# A minibinder against a CUB domain of human LRP3

An isoleucine on an exposed β-strand lies at the centre of this site on the CUB domain of human low-density lipoprotein receptor-related protein 3 (LRP3). It offers a binder both a backbone to pair with and a hydrophobic side chain to cover.

Target sequence: CSGKLEQHTERRGVIYSPAWPLNYPPGTNCSWYIQGDRGDMITISFRNFDVEESHQCSLDWLLLGPAAPPRQEAFRLCGSAIPPAFISARDHVWIFFHSDASSSGQAQGFRLSYIRG

Starting binder, 65 residues: PVVYIEIDRKGPGPWVWIRYRSESPETIEEAIEEAAELLSFLPEEERERMLRNIRRVLEELAAQQ

That isoleucine is the target's I87. The binder's second strand runs alongside it, with P14, V16 and I18 making backbone hydrogen bonds to target A89, I87 and A85. Binder W15 and W17 rest on an aromatic patch around target F75 and F86, while the binder's second helix covers target M41 and I87.

All structures here are generated by modelling, and every effect on binding is predicted from them rather than measured. Each design is compared with the parent sequence, meaning the best one up to that point.

## The helix over the target's sheet

With N53->F, predicted binding is weaker. The binder's asparagine lies against target I87, and with phenylalanine the complex no longer settles into a reliable arrangement. A ring might seem a natural partner for isoleucine, but it is probably too bulky for the space between helix and sheet.

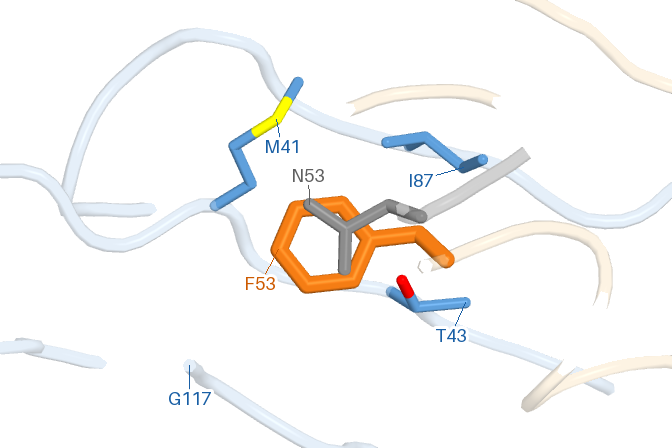
N53->F near target M41, T43, I87 and G117, with the old side chain gray, the new one orange and target residues blue. Throughout, dashed lines are the polar contacts of just the one model drawn; the discussion ignores those that don't recur across predictions.

V57->T is expected to help. One turn further along the helix, the valine touches target A85, whereas threonine lies against target T43. Threonine keeps the branched shape but trades a methyl for a hydroxyl, which plausibly suits this more polar neighbour. The mutation joins the parent sequence.

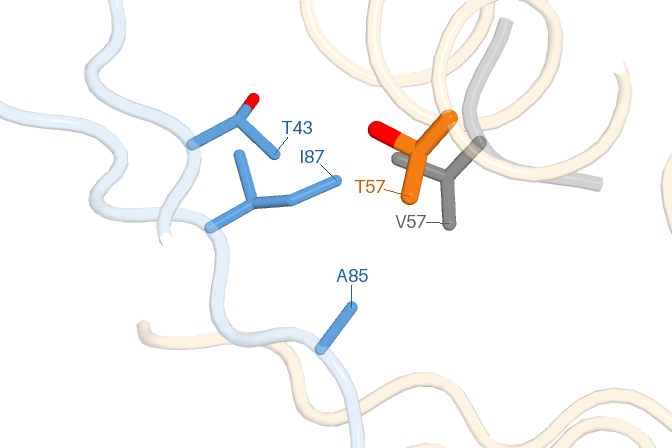
V57->T with target T43, A85 and I87.

R49->N/E60->D leaves the modelled interface about as good as before. Near the start of the helix, asparagine keeps the arginine's contact with target M41 and hydrogen-bonds to the backbone of target G39, as arginine also does in some models. At 60, either acid only grazes target I115. The shorter side chains appear adequate, but neither is adopted.

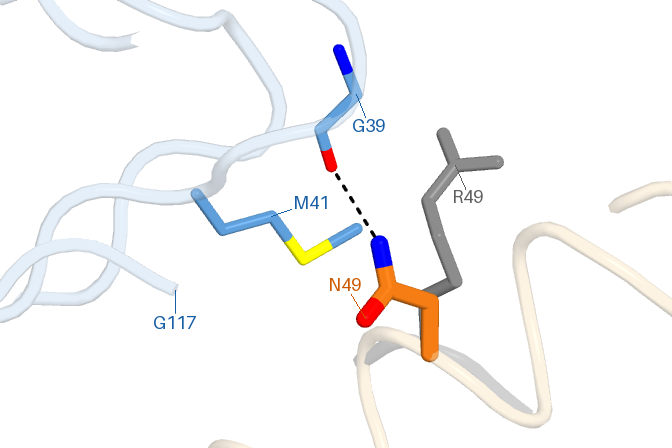
R49->N with target G39, M41 and G117.

M50->K is expected to hurt badly. The binder's methionine nestles among target M41, I87 and A89, and the lysine design has no dependable placement on the target. Lysine is similarly long and flexible, so the likely cost is putting a charge into a hydrophobic cluster.

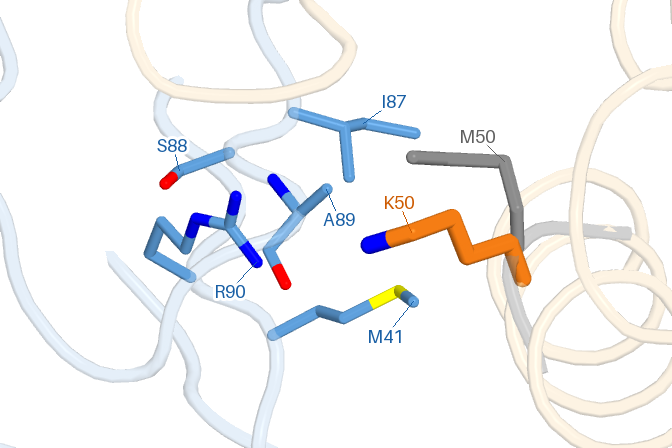
M50->K, laid onto the earlier design's pose, with target M41, I87, S88, A89 and R90.

E60->D on its own makes little difference to predicted binding. Both side chains just brush target I115, suggesting that this end of the helix is peripheral. The parent sequence keeps its glutamate.

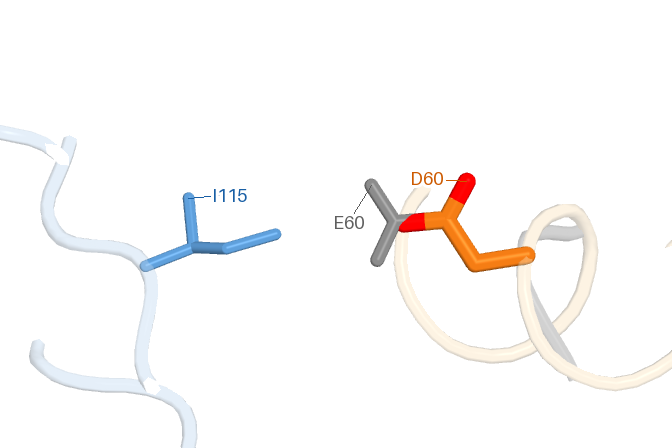
E60->D beside target I115.

## The paired strand and its surroundings

After V16->R, the modelled interface deteriorates sharply. The valine sits in the middle of the binder's pairing strand, its backbone bonded to target I87, and with arginine the docking becomes uncertain. Arginine has the same backbone groups, so I suspect that its long, charged side chain cannot be accommodated where the strands meet.

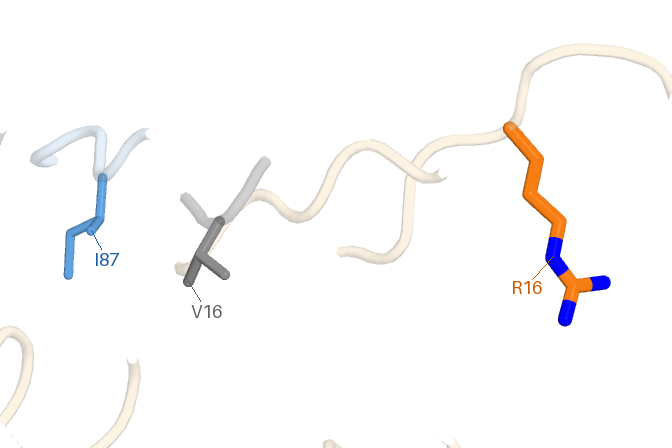
V16->R, laid onto the earlier design's pose, beside target I87.

For W15->F/I18->M, predicted binding is much weaker. In the parent sequence, W15 spreads across target G65, P66, F75 and F86, while I18 pairs with target A85 and leans on I87. The double mutant yields no trustworthy complex. A smaller ring could lose coverage, and methionine lacks the β-branching that favors a strand, but the two effects cannot be separated here.

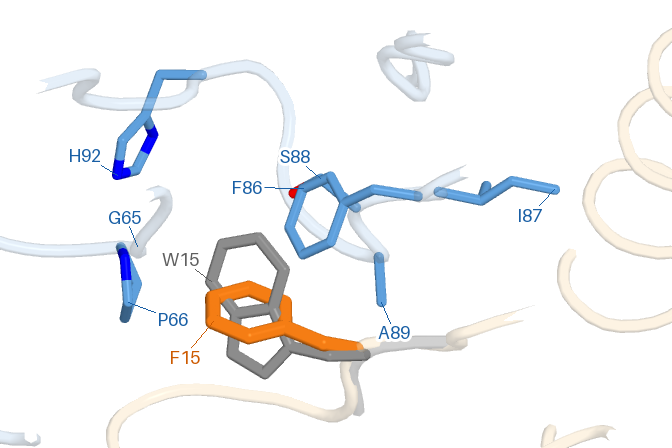
W15->F with target G65, P66, F86, I87, S88, A89 and H92.

E46->P is predicted to be roughly neutral. The glutamate, early in the binder's helix, skims target M41 and A89, and proline skims only M41. Elsewhere, binder loop residue P12 gains a contact with target E73. Proline is often tolerated near a helix's start, which may explain the indifference. It is not carried forward.

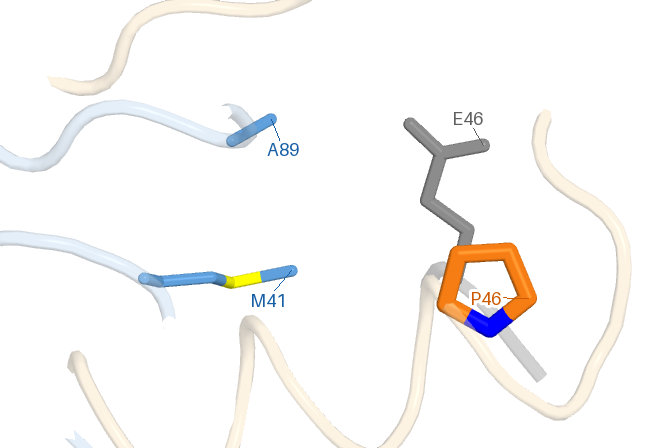
E46->P with target M41 and A89.

With P14->W, the modelled interface neither improves nor deteriorates appreciably. At the start of the pairing strand, both residues bond to the backbone of target A89 and rest against it, although binder P12 loses touch with target P66. The large ring finds no new partner, and the parent sequence stays as it is.

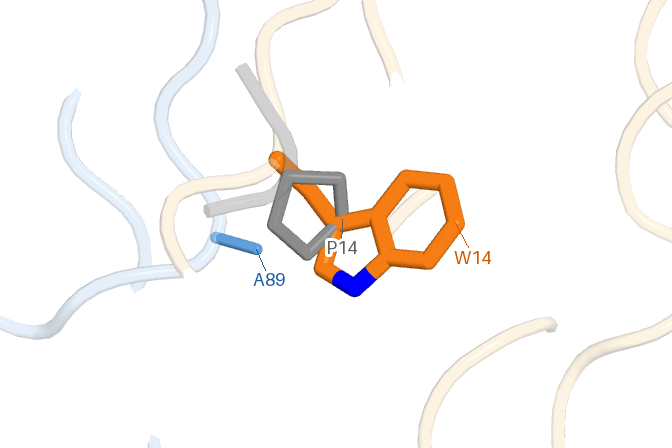
P14->W beside target A89.

W15->Y gives stronger predicted binding. Tyrosine keeps the tryptophan's contacts with target F75 and F86, gives up G65 and P66, and reaches S88. A narrower ring with a polar tip may fit better between the phenylalanines and the serine. Whether the hydroxyl matters is unresolved, since phenylalanine appears here only together with I18->M. Y15 enters the parent sequence.

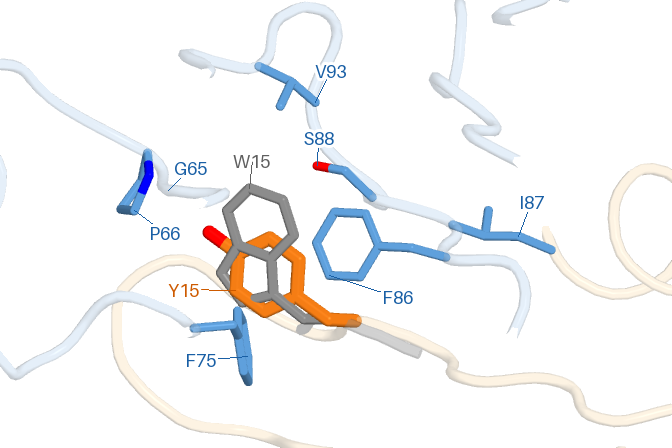
W15->Y with target G65, P66, F75, F86, I87, S88 and V93.

## Around target G39, M41 and I87

R49->F is expected to hurt severely. The binder's arginine lies along target M41 and hydrogen-bonds to the backbone of G39, whereas the phenylalanine design cannot be placed with confidence. The ring could in principle cover methionine, but it has no hydrogen-bond donor. Arginine and asparagine both have one, which may be what this spot requires.

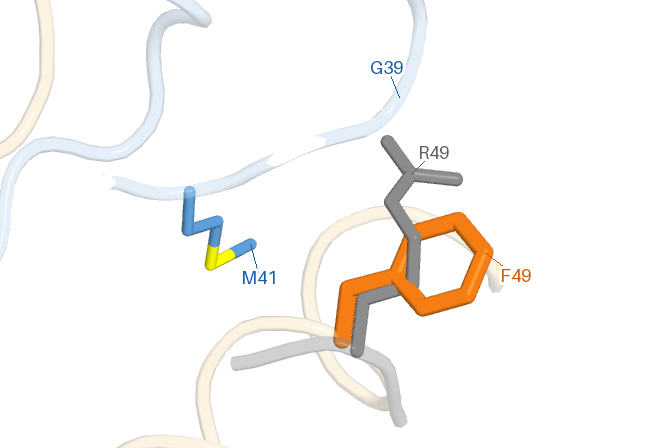
R49->F with target G39 and M41.

With E46->P/I54->L, the modelled interface deteriorates greatly. In the parent sequence, E46 is marginal and I54 presses on target I87 from the middle of the helix; the mutant has no convincing bound arrangement. Because E46->P alone is neutral, suspicion falls on the leucine, though a joint effect remains possible. Moving the branch point by one carbon may spoil a close fit.

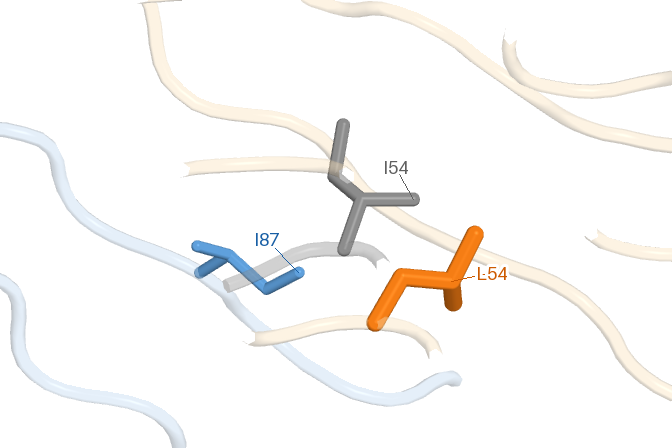
I54->L beside target I87.

P14->V/R49->K makes predicted binding much stronger. Valine keeps the backbone bond to target A89 but no longer rests against it. Lysine preserves the bond to target G39 and the contact with M41, and also lies against G39 itself. Binder P12 lets go of target P66 and R90. Valine suits a strand better than proline, and lysine may fit the target's loop more closely, but neither is tested alone, and these modest contact changes do not account for so large a gain. Both pass into the parent sequence.

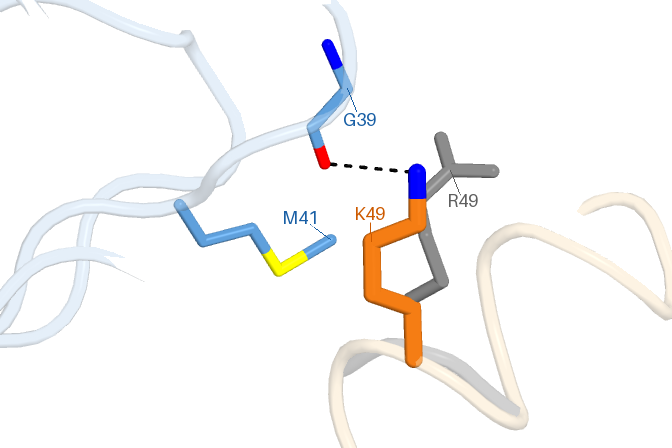
R49->K with target G39 and M41.

V16->A leaves predicted binding essentially unchanged. Alanine maintains the backbone pairing with target I87 and also touches that residue. Taken with the arginine result, this suggests that the position works mainly through its backbone and has limited room. Valine is retained.

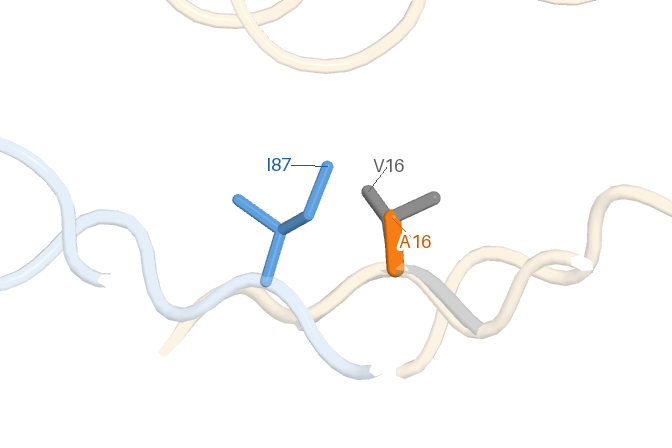
V16->A beside target I87.

V16->A/L42->M is likewise expected neither to help nor to hurt. The pairing with target I87 persists, and position 42, in a binder loop, makes no consistent contact with the target as either leucine or methionine. Neither mutation is kept.

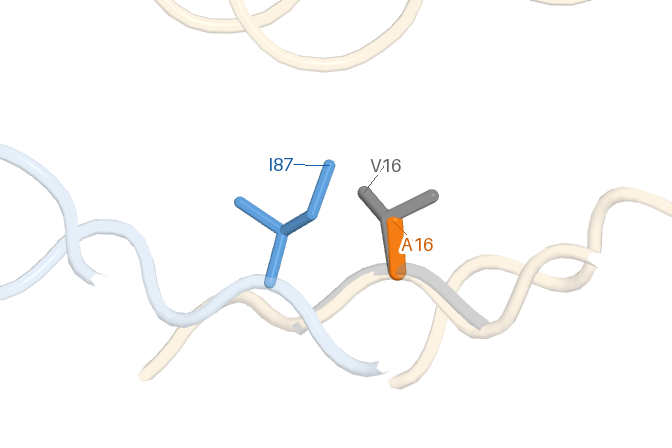
V16->A, from the double mutant, next to target I87.

With K49->H, the modelled interface is about as good as before. Histidine keeps the bond to the backbone of target G39, adds one to that of G117, and lies against target D40 and M41. The additions bring no clear gain, so lysine stays. Since histidine is tolerated, phenylalanine's problem is more likely its lack of polarity than simply its having a ring.

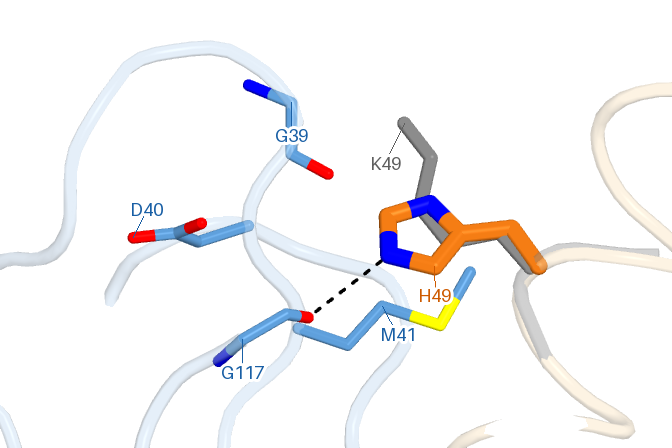
K49->H with target G39, D40, M41 and G117.

## What the target asks of a binder

The best design carries P14->V/W15->Y/R49->K/V57->T. Its interface is modelled with confidence, and its predicted binding is much stronger than that of the starting binder.

Final sequence: PVVYIEIDRKGPGVYVWIRYRSESPETIEEAIEEAAELLSFLPEEEREKMLRNIRRTLEELAAQQ

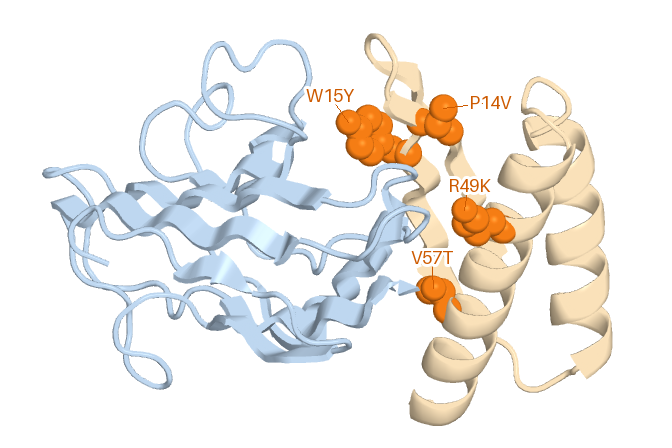
The whole final complex, with the target pale blue, the binder pale orange and side chains that differ from the start as orange spheres.

The predictions favor a binder strand that pairs with target A85, I87 and A89 through positions 18, 16 and 14. Position 16 accepts valine or alanine but not arginine. Position 14 is more permissive, with valine in the best design. Between them, aromatic side chains cover target F75 and F86: tyrosine is preferred to tryptophan at 15, and W17, which is never varied, also reaches target P84.

On the helix, the models favor hydrophobic M50 and I54 over target I87, with polar residues around them. N53 lies on target M41 and I87 and bonds to the backbone of G117, while T57 and the unvaried R56 meet target T43. Position 49 appears to need a side chain that can lie along target M41 while donating a hydrogen bond to G39. Lysine and histidine serve about equally, and arginine and asparagine are tolerated in an earlier parent sequence.

Binder positions 42, 46 and 60 seem to matter little for the substitutions tried. The predictions argue against lysine at 50, arginine at 16, phenylalanine at 49 or 53, the W15->F/I18->M pair and, probably, leucine at 54.